Biochemist: The target is a thioredoxin family protein from an uncultured Sneathia species: MKKVLLIALLNMLAFSQVTYCKIIEYNKGNDTVELYKTLTQNKKIIVEFYSPTCEPCKRMSVTLNEIQDKIKYDIIKINYRKYNNISELYDINSVPRIIVFENGKPTKQIRGAWDNKYLIENLK

The starting design is a 73-residue minibinder: DVNIQEAKELMIEILSIIVKNPKKEKRVRKILSTYNRLMSLIKAAKKGGNTKKSKKIAKKLVKFLKEQLKILQ

This is the structural model for those sequences.
Amino acid sequence: MKKVLLIALLNMLAFSQVTYCKIIEYNKGNDTVELYKTLTQNKKIIVEFYSPTCEPCKRMSVTLNEIQDKIKYDIIKINYRKYNNISELYDINSVPRIIVFENGKPTKQIRGAWDNKYLIENLK
Amino acid sequence: DVNIQEAKELMIEILSIIVKNPKKEKRVRKILSTYNRLMSLIKAAKKGGNTKKSKKIAKKLVKFLKEQLKILQ
């Protein structure tokens, strides 16, 4: 009994110390309700709007991959032209754009491409 | 425009009701359909240079969304 409880506690402590950001490409349909549910699925989630032909977006993608182990909230990437219904609703008219959602509400925006230091500090 | 921005904010608030009450998703989808149709008409009026028509439709959309939000809450 005590040994099983200790093992369970150690496992919970180990998982709490290892925080992994998942970078997920949104690939479901252009359905505003499903997009909204995806953007708001966690208490805090990071959403990056991008375009495949955007050079600053390509640089930011490299940077996000490099710092992935230092960010503890999932990142959802959205092609803003392909998923225009949600992009228009949130006034995404230029990319790259990051919106941080907390409890279903946007609380912070980052415009343009930034370096490792800036993104780690502002996405912690 | 102020009314267009307000309509977007209201539509986001209406979408948020699905999280608290999933049974209302079907009604929210109907409201969204009307929102999308009126937003398309607003964009067409703006492209055609008819600012008066665009503003009139935007005000109608805001009124509609406020009414729907009251019903949903």

How does it sit?

Structural biologist: All the structures and outcomes here are computed predictions, plausible but unmeasured. The binder's first two helices lie against a mostly helical surface. Its Met11, Ile12 and Tyr35 gather around target Leu89, while its Leu15, Ile18, Glu25 and Arg29 surround target Val33. Binder Lys8, Glu25, Arg29 and Lys43 form salt bridges.

Biochemist: What does I18T do in the binder's first helix?

Structural biologist: The ranking hardly moves. Isoleucine rests against target Val33, whereas the smaller threonine only grazes Val33 and Tyr36. New contacts, from binder Leu15 to target Thr32 and binder Asn36 to target Asn85, may compensate. The starting design remains the running best.

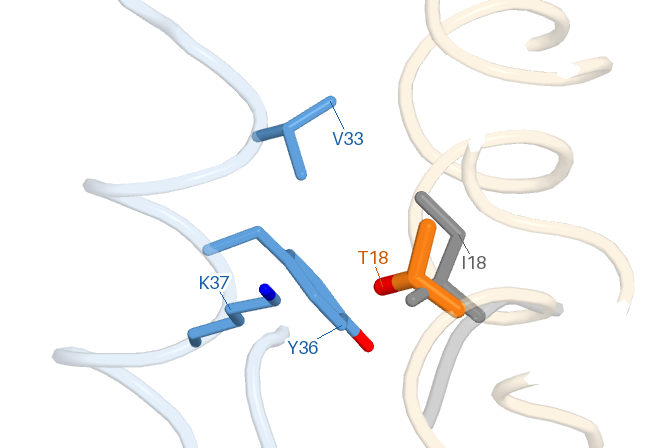
I18T beside target Val33, Tyr36 and Lys37, with the old side chain gray, the new one orange and target residues blue. Only one of the repeated predictions is pictured each time, with dashes for its possible hydrogen bonds; some don't hold up in repeat predictions, and the text doesn't count them.

Biochemist: And L15I, a turn away?

Structural biologist: This mutant also ranks about level and is not kept. Isoleucine, the same size as leucine, still touches target Val33 and Tyr36, although binder Glu25 and Leu32 lose their contacts with target Val33 and Thr32, respectively.

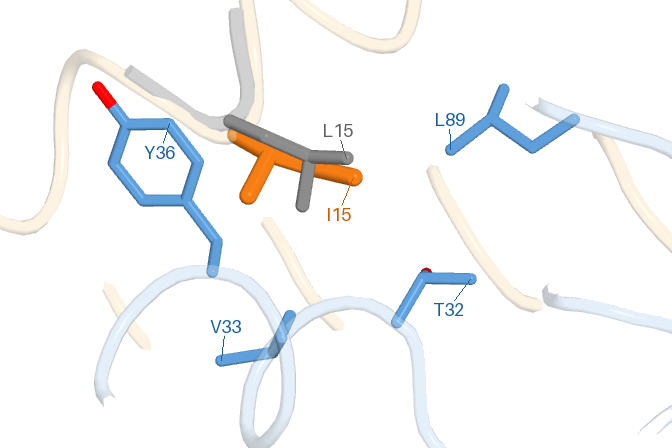
L15I with target Thr32, Val33, Tyr36 and Leu89.

Biochemist: What about Y35F in the second helix?

Structural biologist: It outperforms the start in silico and becomes the running best. The ring meets target Leu89 with or without its hydroxyl. Elsewhere, binder Lys8 gains a salt bridge to target Glu88, and binder Asn36 and Met39 settle against target Asn85 and Glu88. A less polar ring may suit the leucine and let its neighbors sit closer.

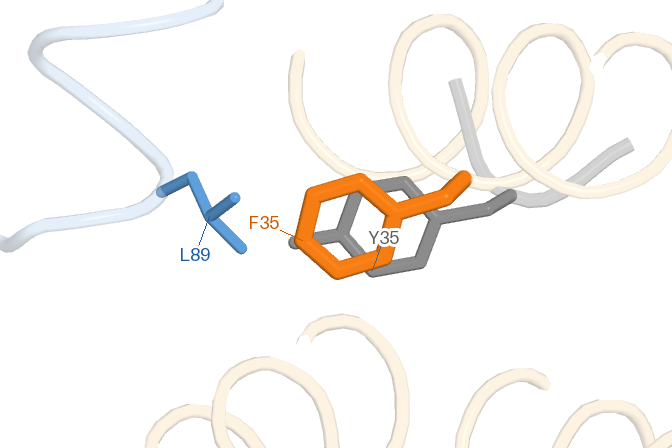
Y35F beside target Leu89.

Biochemist: On that background, how does V19M fare?

Structural biologist: Predicted affinity rises, so the running best now carries both replacements. Like valine, methionine at this first-helix position lies against target Tyr36 and Thr40, but binder Ile18 now reaches Tyr36 too. The longer, flexible chain may allow a snugger fit around that ring.

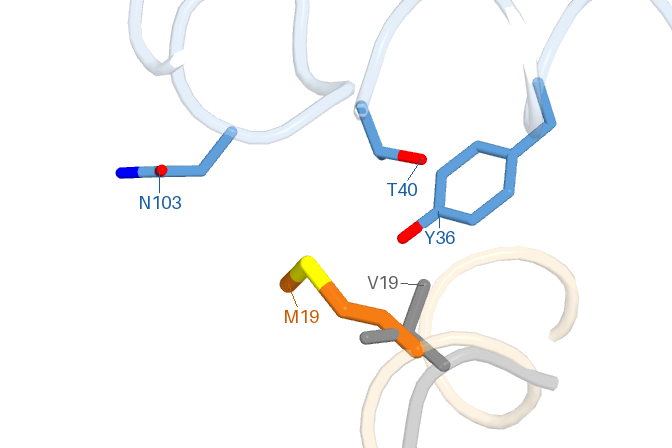
V19M with target Tyr36, Thr40 and Asn103.

Biochemist: Back at position 18, what about I18L?

Structural biologist: The calculation has no real preference, so isoleucine stays. Leucine covers the same target residues, Val33 and Tyr36, though binder Met19 loses touch with Tyr36.

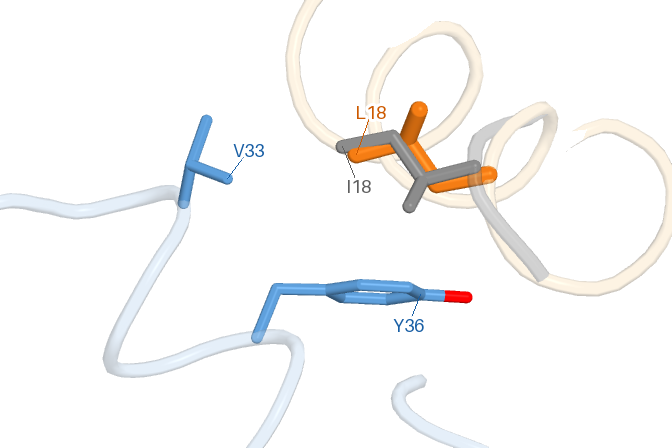
I18L beside target Val33 and Tyr36.

Biochemist: What happens with M11H in the first helix?

Structural biologist: Predicted affinity holds steady. Histidine keeps methionine's contact with target Leu89 and also touches and hydrogen-bonds to target Thr32. Binder Leu15 and Glu25 gain contacts too, but binder Lys8 and Glu13 lose salt bridges to target Glu88 and Lys105, and binder Leu32 leaves Thr32. Gains and losses may cancel, and Met11 is retained.

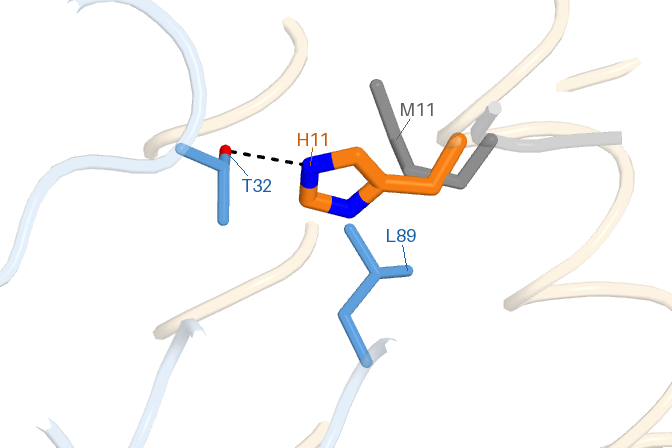
M11H with target Thr32 and Leu89.

Biochemist: And the charge reversal E67R?

Structural biologist: It ranks alongside the running best and is set aside. Neither side chain makes lasting contact with the target from this spot on the third helix.

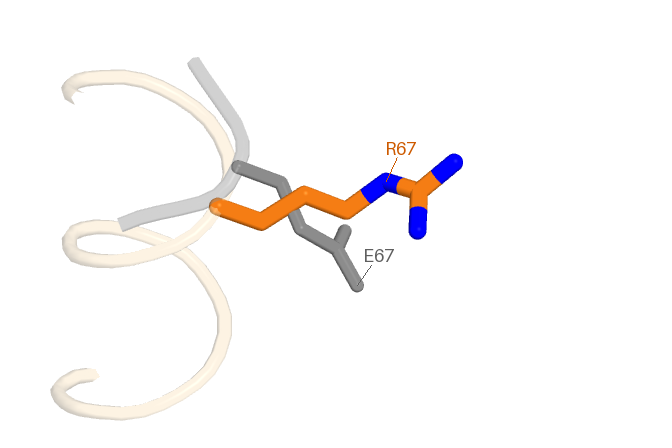
E67R, with no target residue near enough to draw.

Biochemist: What about another reversal, E25K, in the second helix?

Structural biologist: The modelled interaction gets far weaker. Glutamate leans on target Val33 and pairs with target Lys37, despite the target's nearby Glu34. Lysine keeps the Val33 contact but puts a positive charge beside Lys37, probably turning attraction into repulsion. Binder Ile18 and Met19 also lose target Tyr36, and binder Glu13 loses its salt bridge.

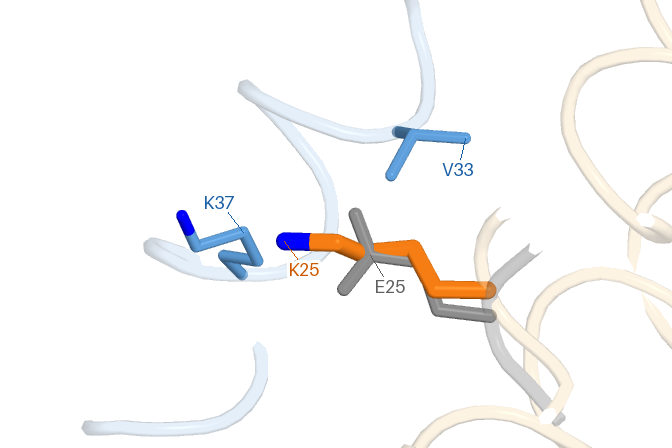
E25K beside target Val33 and Lys37.

Biochemist: How does I71R compare?

Structural biologist: It makes no appreciable difference to the ranking and is not adopted. This third-helix position has no stable target contact with either residue.

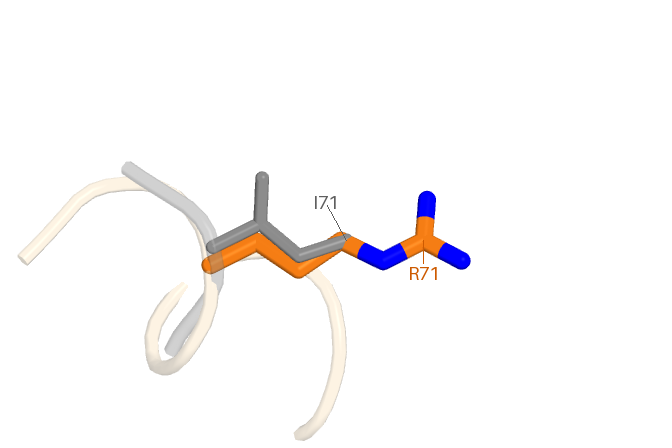
I71R, with no target residue within drawing distance.

Biochemist: And S16A in the first helix?

Structural biologist: The modelled interaction is about as strong as before. Serine and alanine both merely brush target Tyr36 and Lys105, so the hydroxyl seems to add little. Serine stays.

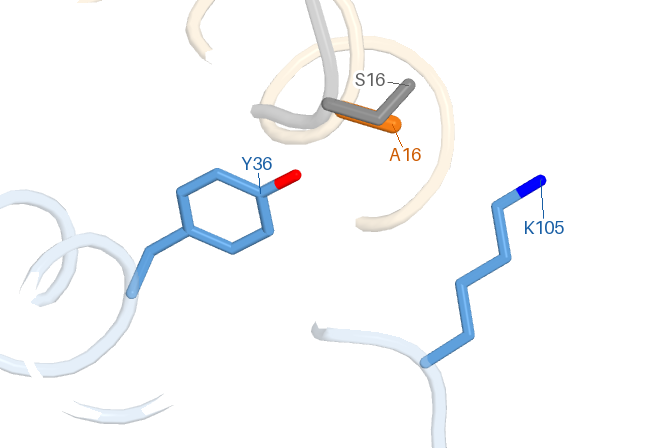
S16A with target Tyr36 and Lys105.

Biochemist: What does E25D do?

Structural biologist: It is heavily disfavored by the calculation. Aspartate preserves the salt bridge to target Lys37 but, one methylene shorter, loses target Val33, and binder Ile18 parts from target Tyr36. Taken with the lysine mutant, this suggests the position needs both negative charge and reach, so glutamate remains.

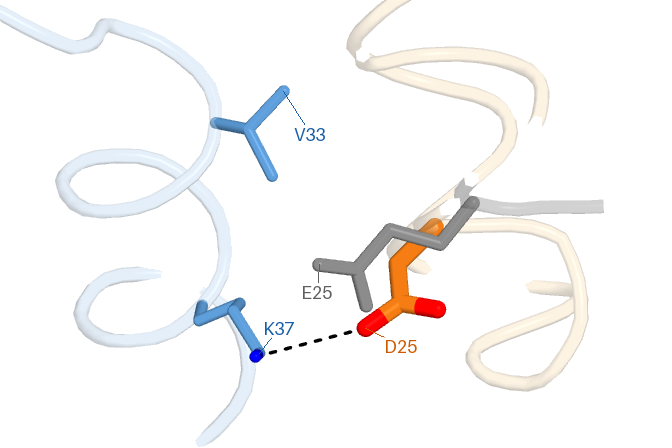
E25D beside target Val33 and Lys37.

Biochemist: How about G48A in the second helix?

Structural biologist: The ranking is essentially unchanged, as is the running best. Alanine generally suits helices better than glycine, but neither engages the target steadily here.

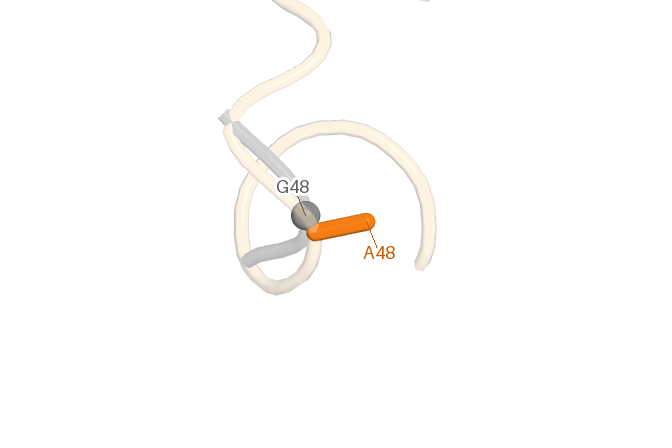
G48A, with no target residue close enough to show.

Biochemist: And E13D in the first helix?

Structural biologist: Predicted affinity stays about the same, and glutamate is kept. Either acid forms the salt bridge with target Lys105. Unlike binder Glu25, this residue has no close nonpolar contact to lose, which may be why shortening is tolerated.

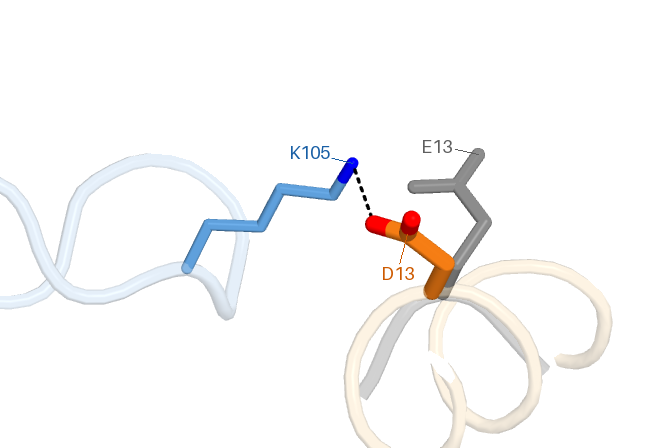
E13D beside target Lys105.

Biochemist: What about Q5H, early in that helix?

Structural biologist: It roughly ties with the running best and is not carried forward. Gln5 hydrogen-bonds to target Asp91 in the starting design, but in the running best it only skims that residue, as does histidine.

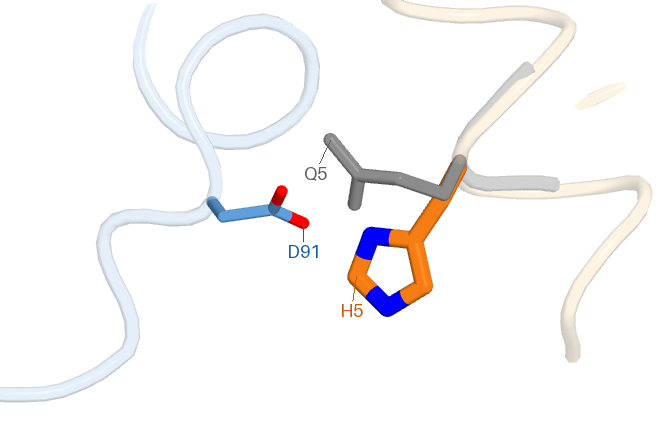
Q5H beside target Asp91.

Biochemist: How does V28L fare in the second helix?

Structural biologist: It underperforms in silico by a wide margin. Valine scarcely reaches target Val33. Leucine presses against it, while binder Leu15 and Ile18 both lose their contact with it. The larger side chain apparently crowds out its neighbors, and valine stays.

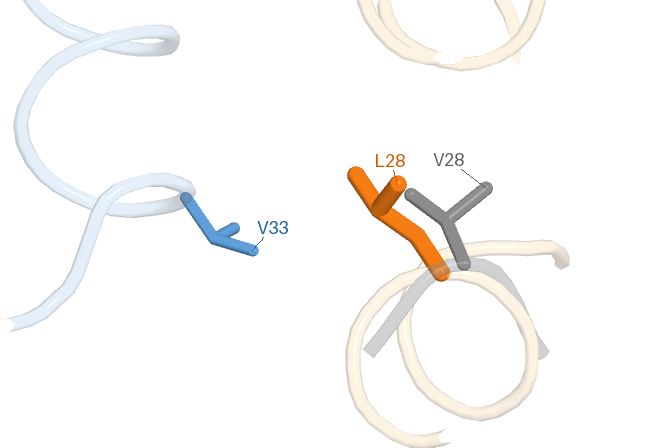
V28L beside target Val33.

Biochemist: What happens with L15V?

Structural biologist: Predicted affinity falls sharply. Leucine spans target Val33 and Tyr36, but valine reaches only Tyr36. Binder Ser16 gains contact with that tyrosine, including a backbone hydrogen bond, while binder Ile18 loses it and binder Glu13 loses its salt bridge. Since isoleucine is tolerated in the starting design, lost bulk is a likelier cause than branching near the backbone.

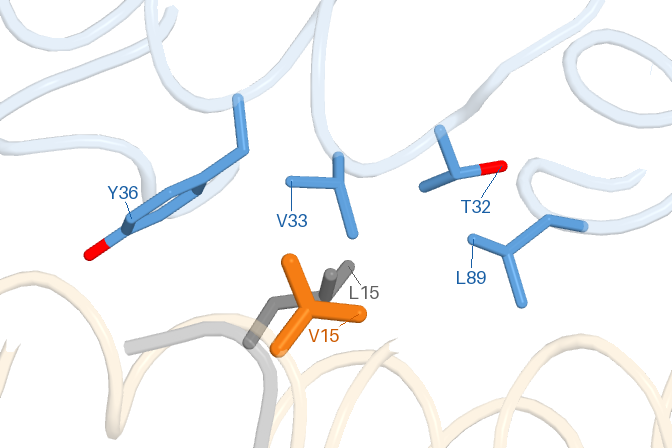
L15V with target Thr32, Val33, Tyr36 and Leu89.

Biochemist: And L15G?

Structural biologist: This mutant ranks far lower than the running best. Glycine loses target Val33 and hardly meets Tyr36. Binder Ile18 and Met19 also lose that tyrosine, and binder Asn36 loses target Asn85, although binder Ser16 and Glu25 gain contacts with target Lys105 and Lys37. Removing the side chain probably hollows out the hydrophobic patch.

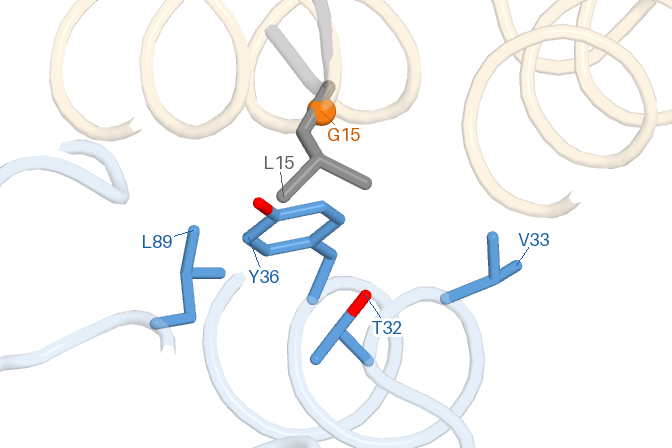
L15G with target Thr32, Val33, Tyr36 and Leu89.

Biochemist: Which design is best overall?

Structural biologist: The one carrying Y35F and V19M, which ranks far higher than the start and has a confidently predicted interface: DVNIQEAKELMIEILSIIMKNPKKEKRVRKILSTFNRLMSLIKAAKKGGNTKKSKKIAKKLVKFLKEQLKILQ

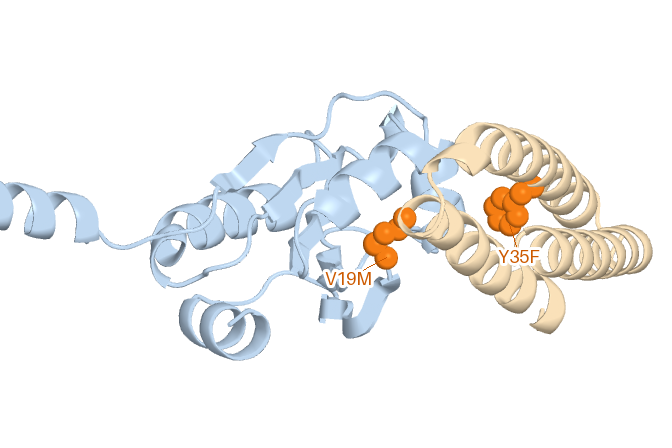
The whole final complex, with the target pale blue, the binder pale orange and the Y35F and V19M side chains as orange spheres.

Biochemist: So what does this target want from a binder?

Structural biologist: The predictions favor two well-fitted hydrophobic patches. Around target Leu89 sit binder Met11, Ile12 and position 35, where phenylalanine is preferred to tyrosine. Across target Val33, Tyr36 and Thr40, they favor a leucine-sized side chain at binder position 15 and methionine over valine at 19, while position 18 is more forgiving.

Complementary charges border these patches. Binder Lys8, Arg29 and Lys43 face target acids, though no mutant tests them, and either acid at binder position 13 pairs with target Lys105. At binder position 25 the calculation favors glutamate, which reaches both target Val33 and Lys37. The replacements away from the interface bring no predicted gain. The changes to avoid, by these predictions, are shrinking the binder's Leu15, shortening its Glu25 or reversing that charge, and enlarging its Val28 to leucine.